The target is a MerR family transcription regulator from Lactiplantibacillus plantarum.

Target sequence: MFTITATAQKYGVSNNALRYYESVGLIGPIKRDQNGIRQFSASDQEMVNRIVHLRQLGASIKEIQQYSFRPEEVTLERTVALKKFLLRLNGDLEAQEAQIKIEKQYLKAKIEHLDGDILSMKSHKTTQMG

Starting binder: MPEFIREELARIKTDEELEAFVHWVYDKYFDKREEEIKRDGVNVEEKLAELRREEEEFMRLSAEALQRYIRARLAASQ

The two are predicted to dock like this:
């Protein structure tokens, strides 16, 4: 069982993000101890982890609600649909990776060109100075 | 729970607006009320329990607002 602050810290989100997820029904309801402090179970933390990753991958709130089901709710149909959705997200990431590779190739060529310029400037400076 | 919070939840049209408003309500209402109750030191347990019931109502209304947004998005995609 983790407090809201410990859970937020573990998954890299704010306490208010977790409060939002609970308030709109994406997680929980989160049990509270006798002092009214939220206590996130292992199952709650797994759902938080899933939501955080899906948000980082660009999933809409609708998609997150659709695919954030508990282990006891698993069916073949839901698993196939989730797999198909994750494959689409992976395809989006592969496209981004390809674009990043293109940008890195451009930078490499520019850096190599500047290396040549620097060597040329050093040769001229050394020759002129003497 | 203050009436303006119910009124604002009823007006919200997007999940982005809803998320921002939920953050604001926690920062400016629930957290502040908890601080006040603890600072005053009078009937703290009873008053915190009452505040928690307000929070439960807020969460129910917030969930309704999100579902209203989702239903509106589905209707618009037809």
């Amino acid at each position: 069982m983790f407090t809201i602050t410990a859970t937020a810290q573990k998954y890299g989100v704010s306490n208010n993000a977790l409060r939002y997820y609970e308030s709109v029904g994406l997680i929980g309801p989160i049990k509270r101890d006798q002092n009214g402090i939220r206590q996130f179970s292992a199952s709650d933390q797994e759902m938080v982890n899933r939501i955080v990753h899906l948000r980082q991958l660009g999933a809409s709130i609708k998609e997150i609600q659709q695919y954030s089901f508990r282990p006891e709710e698993v069916t073949l149909e839901r698993t196939v649909a989730l797999k198909k959705f994750l494959l689409r997200l992976n395809g989006d990431l592969e496209a981004q990776e390809a674009q990043i590779k293109i940008e890195k190739q451009y930078l490499k060529a520019k850096i190599e060109h500047l290396d040549g310029d620097i060597l040329s400037m050093k040769s001229h400076k050394t020759t002129q100075m003497g | 729970m203050p009436e303006f919070i119910r009124e604002e939840l009823a007006r919200i049209k997007t999940d982005e607006e809803l998320e921002a408003f939920v953050h604001w309500v926690y920062d400016k209402y629930f957290d502040k009320r908890e601080e006040e109750i603890k600072r005053d030191g009078v009937n703290v347990e009873e008053k915190l329990a009452e505040l928690r019931r307000e929070e439960e109502e807020f969460m129910r209304l917030s969930a309704e607002a999100l579902q209203r947004y989702i239903r509106a998005r589905l209707a618009a995609s037809q």

All structures and effects described here are computed rather than measured, and each outcome reflects how a predicted interface scores.

## Trial 1: K28N/R73W

K28N/R73W scores above the starting binder and becomes the running best. Binder Arg73 has no steady target contact, whereas tryptophan packs against target Lys62, Glu63 and Gln66. Binder Asp15 also gains hydrogen bonds to target Tyr20 and Lys62. Position 28 makes no steady contact either way, so the broad indole ring is the likelier contributor, although neither substitution is isolated.

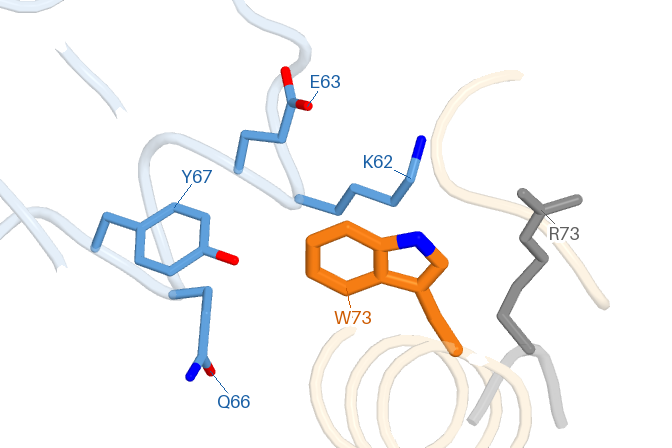
R73W, with the old side chain in gray, the new one in orange, and target Lys62, Glu63, Gln66 and Tyr67 in blue. Throughout, dashed lines are the polar contacts of just the one model drawn; the text follows the consensus of the predictions, so the two can differ.

## Trial 2: M59Q/I70L

With M59Q/I70L, both in helix 3, predicted binding is weaker than for the running best. Glutamine keeps methionine's contact with target Ser23 but loses Glu22, while leucine keeps target Gln65 but loses Lys62. Either reduction in packing could be responsible.

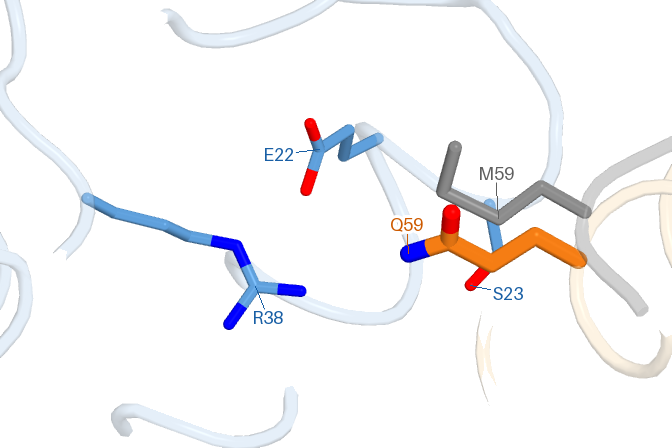
M59Q beside target Glu22, Ser23 and Arg38.

## Trial 3: H23L/L74N

H23L/L74N brings a large predicted loss. Leucine at 23 still touches target Asn16 but cannot make histidine's hydrogen bond to its backbone. At 74, packing against target Gln66 gives way to a glancing contact with Lys62. Binder Asp15 also loses its hydrogen bonds, and the two substitutions' effects cannot be separated.

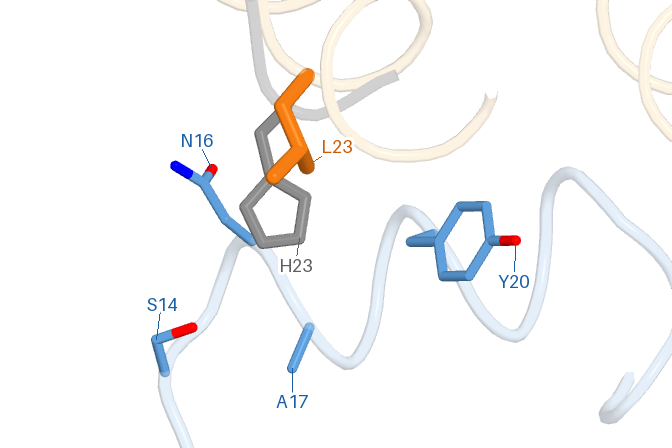
H23L near target Ser14, Asn16, Ala17 and Tyr20.

## Trial 4: D15F

The modelled interaction gets much weaker with D15F. Binder Asp15, in helix 2, lies against target Ile61 and Lys62, hydrogen-bonds to the Lys62 backbone, and bonds through its own backbone to target Tyr20. Phenylalanine retains only the packing with Lys62, suggesting that a bulky ring cannot replace a small hydrogen-bond acceptor here.

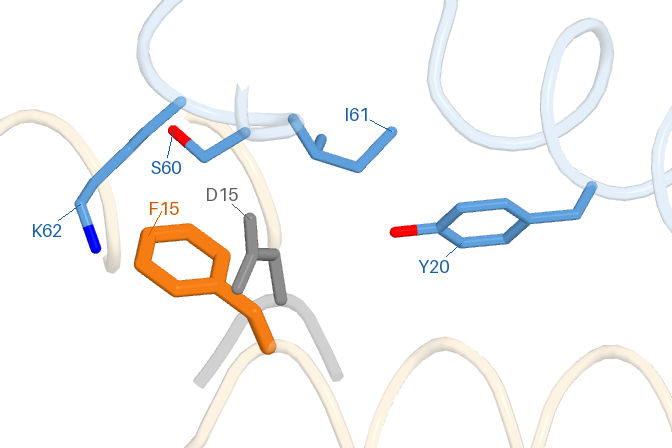
D15F with target Tyr20, Ser60, Ile61 and Lys62.

## Trial 5: R52K

R52K scores below the running best. Binder Arg52, in helix 3, packs against target Arg32 despite their like charges, as flat guanidinium groups can. Lysine stays close without packing, so it probably keeps the repulsion and loses the compensation.

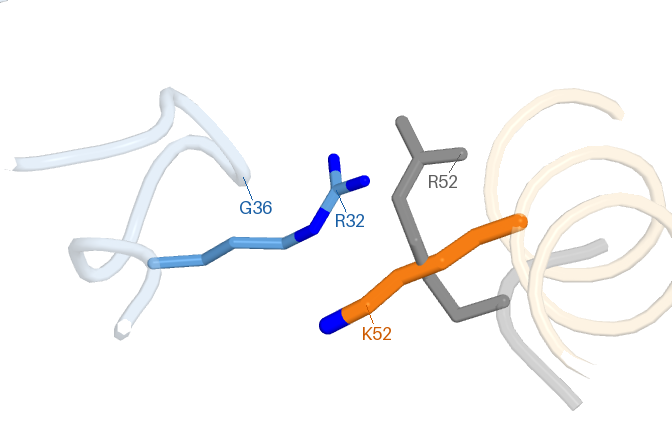
R52K near target Arg32 and Gly36.

## Trial 6: E19Y/H23L

Predicted affinity is much lower with E19Y/H23L. Tyrosine at 19 contacts target Tyr20, as glutamate does. Leucine again lacks the bond to the target Asn16 backbone, and binder Asp15 again loses its hydrogen bonds. The resemblance to trial 3 casts suspicion on H23L without isolating it.

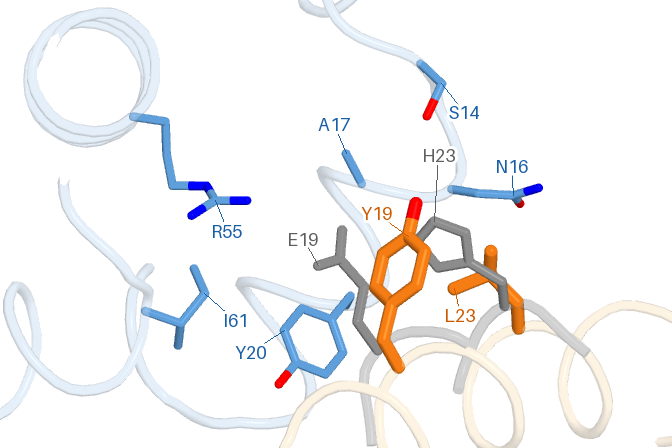
E19Y/H23L among target Asn16, Ala17, Tyr20, Arg55 and Ile61.

## Trial 7: D27H/A63W

D27H/A63W scores far below the running best. Beforehand, binder Asp27 hydrogen-bonds to target Asn16 and binder Ala63 sits against target Val24. The variant cannot be placed reliably on the target, so a broken hydrogen bond and crowding by tryptophan are only possible explanations.

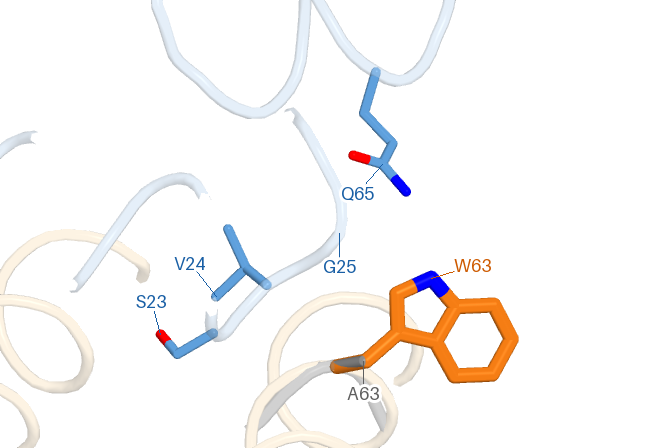
A63W beside target Ser23, Val24, Gly25 and Gln65.

## Trial 8: I70L

On its own, I70L gives a predicted loss. Isoleucine packs against target Lys62 and Gln65, whereas leucine only grazes these and Gln66. Binder Trp73 also loses its packing with target Gln66. Since the two side chains are the same size, the position of the branch appears to matter.

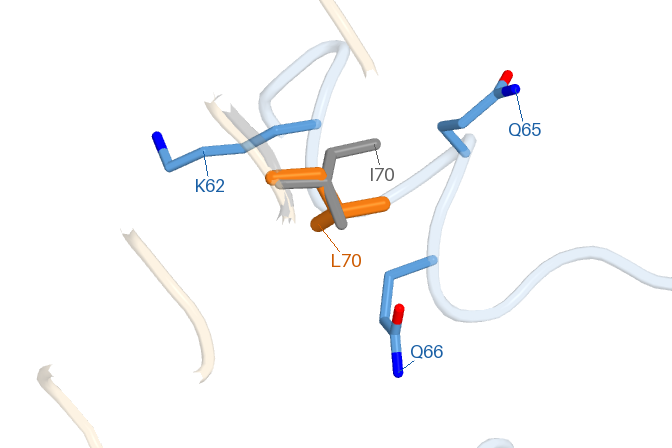
I70L with target Lys62, Gln65 and Gln66.

## Trial 9: M59V

M59V makes predicted binding much weaker. Valine touches target Ser23 but loses Glu22, which suggests that methionine's long, flexible chain is suited to spanning both. Glutamine loses the same contact in trial 2, where the penalty is smaller, so the contacts do not fully explain the size of this drop.

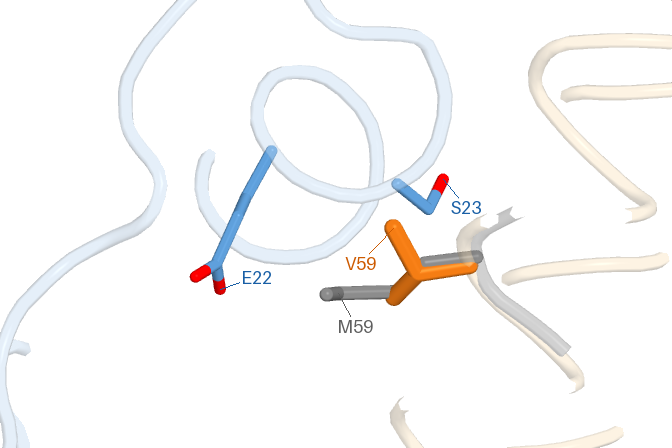
M59V next to target Glu22 and Ser23.

## Trial 10: H23Y

H23Y makes predicted binding stronger and is carried into the running best. Tyrosine gives up histidine's hydrogen bond to the target Asn16 backbone but extends the packing from Asn16 to Ala17 and Tyr20. The larger aromatic surface seems to more than repay the lost bond.

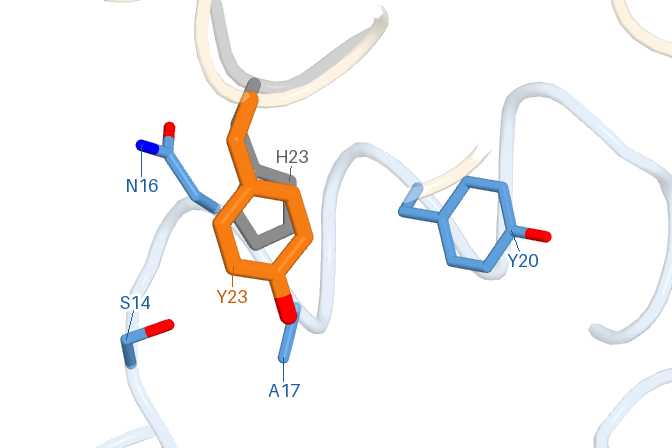
H23Y beside target Ser14, Asn16, Ala17 and Tyr20.

## Trial 11: Y23I

Y23I scores far below the new running best. Isoleucine reaches target Asn16 but not Ala17 or Tyr20. The salt bridge from binder Glu19 to target Arg55 disappears, as does the hydrogen bond from binder Asp27 to target Asn16. Hydrophobicity without the ring's reach appears insufficient.

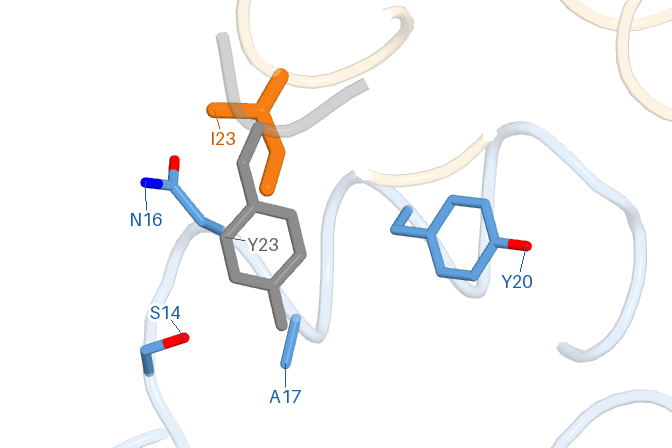
Y23I with target Ser14, Asn16, Ala17 and Tyr20.

## Trial 12: Y23E

With Y23E, the modelled interaction gets much weaker. Glutamate likewise keeps only the packing with target Asn16, and binder Glu19 again loses its salt bridge. A charged and a nonpolar replacement share these losses, which points to the missing ring as the likely cause.

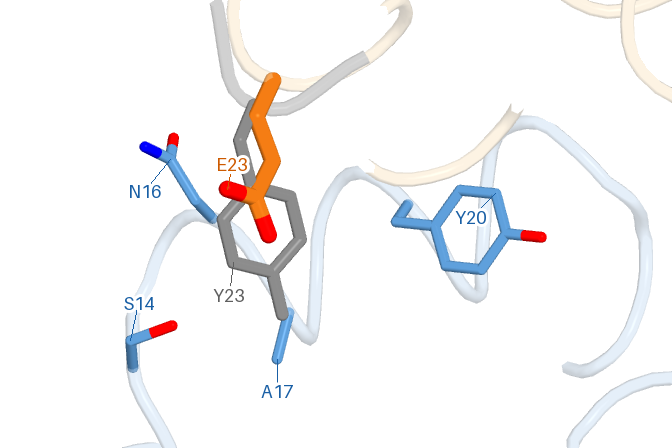
Y23E near target Ser14, Asn16, Ala17 and Tyr20.

## Trial 13: V22E

V22E produces a large predicted loss. Binder Val22, in helix 2, rests against target Tyr20. The variant's placement is too uncertain to assign contacts, but burying a carboxylate against an aromatic ring would plausibly be costly.

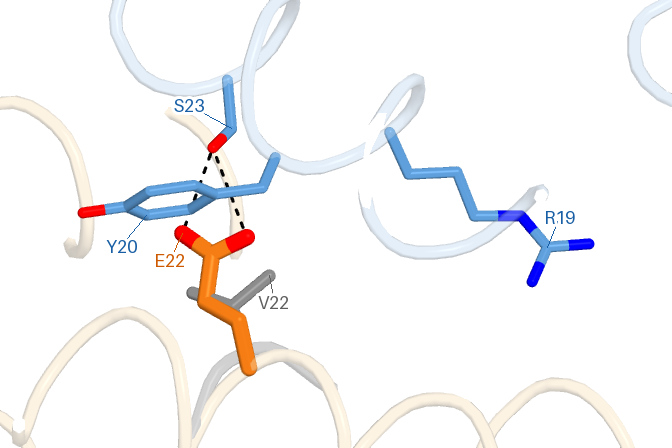
V22E beside target Arg19, Tyr20 and Ser23.

## Trial 14: Y26R

Predicted affinity is far lower for Y26R. Binder Tyr26, also in helix 2, packs against target Arg19, and arginine would set one positive charge beside another. Repulsion is a reasonable guess, though the variant yields no dependable arrangement to confirm it.

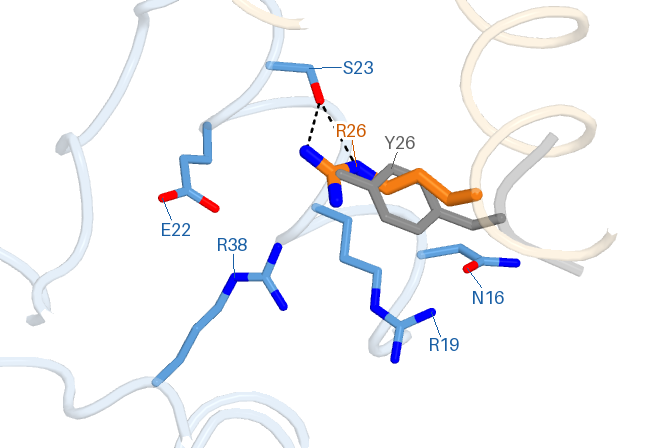
Y26R among target Asn16, Arg19, Glu22, Ser23 and Arg38.

## Trial 15: Y69I

Predicted affinity is higher for Y69I, which joins the running best. Binder Tyr69, in helix 3, packs against target Lys62, while isoleucine only brushes it. That lysine now forms a salt bridge with binder Asp15 and packs with binder Leu66, and binder Tyr26 gains a hydrogen bond to target Ser23. Removing the ring may free the lysine to find better partners.

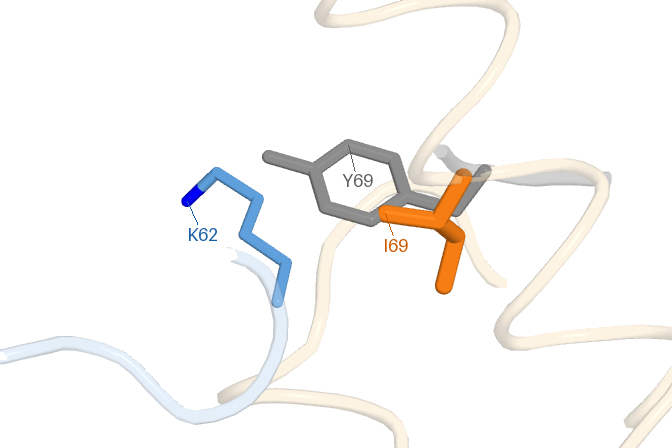
Y69I next to target Lys62.

## Trial 16: D15I

D15I scores far below the running best. Isoleucine keeps only the contact with target Ile61, losing aspartate's hydrogen bonds and its salt bridge to target Lys62. As with phenylalanine, nonpolar packing seems a poor replacement for this polar network.

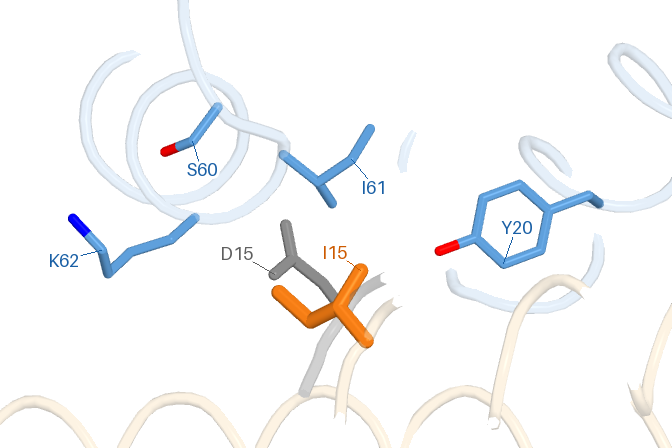
D15I with target Tyr20, Ser60, Ile61 and Lys62.

## Trial 17: E19L

E19L leaves predicted binding much weaker. Leucine preserves the packing against target Tyr20 but cannot form glutamate's salt bridge with target Arg55, and binder Tyr26 loses its hydrogen bond to target Ser23. The negative charge therefore appears to matter at position 19.

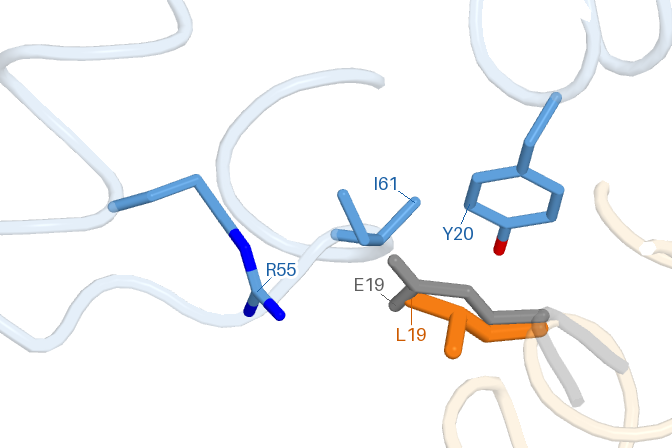
E19L near target Tyr20, Arg55 and Ile61.

## The overall best

The best design is that of trial 15, which carries H23Y/K28N/Y69I/R73W. It scores far above the starting binder, and its interface is predicted with confidence.

Final binder: MPEFIREELARIKTDEELEAFVYWVYDNYFDKREEEIKRDGVNVEEKLAELRREEEEFMRLSAEALQRIIRAWLAASQ

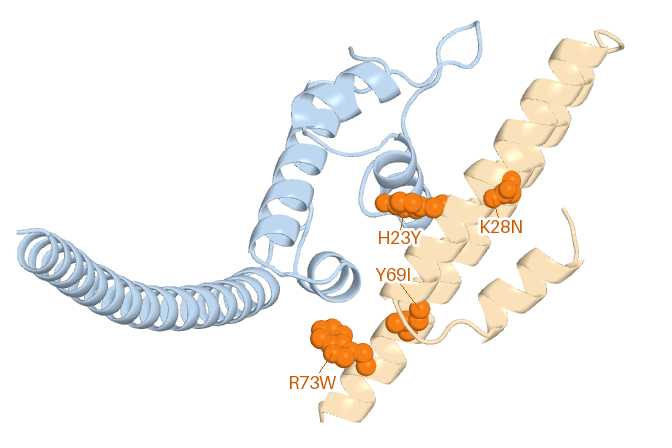
The final complex, with the target in pale blue, the binder in pale orange and the side chains that differ from the start as orange spheres.

## What this target wants

On binder helix 2, the predictions favor acidic residues beside a patch of nonpolar packing. Asp15 bonds to the backbone of target Ile61 and Lys62 and pairs with the lysine's charge, while Glu19 pairs with target Arg55. Binder Val22 and Tyr23 lie against target Tyr20, with the ring at 23 also covering target Asn16 and Ala17. Binder Tyr26 offers an uncharged ring to target Arg19.

On helix 3, they favor reach and shape: arginine at 52 against target Arg32, methionine at 59 across target Glu22 and Ser23, and isoleucine at 70 against target Lys62 and Gln65. Isoleucine is preferred to tyrosine at 69. Tryptophan at 73 covers target Lys62, Glu63, Gln66 and Tyr67, although its benefit is seen only together with K28N. The salt bridges from binder Asp31 to target Arg19 and from binder Glu55 to target Arg32 and Arg38 are present but untested.

The predictions argue against nonpolar residues at binder positions 15 and 19, charged ones at 22 and 26, giving up the ring at 23, and shortening 59. They also disfavor the pair D27H/A63W, and even conservative substitutions such as R52K and I70L carry a predicted cost.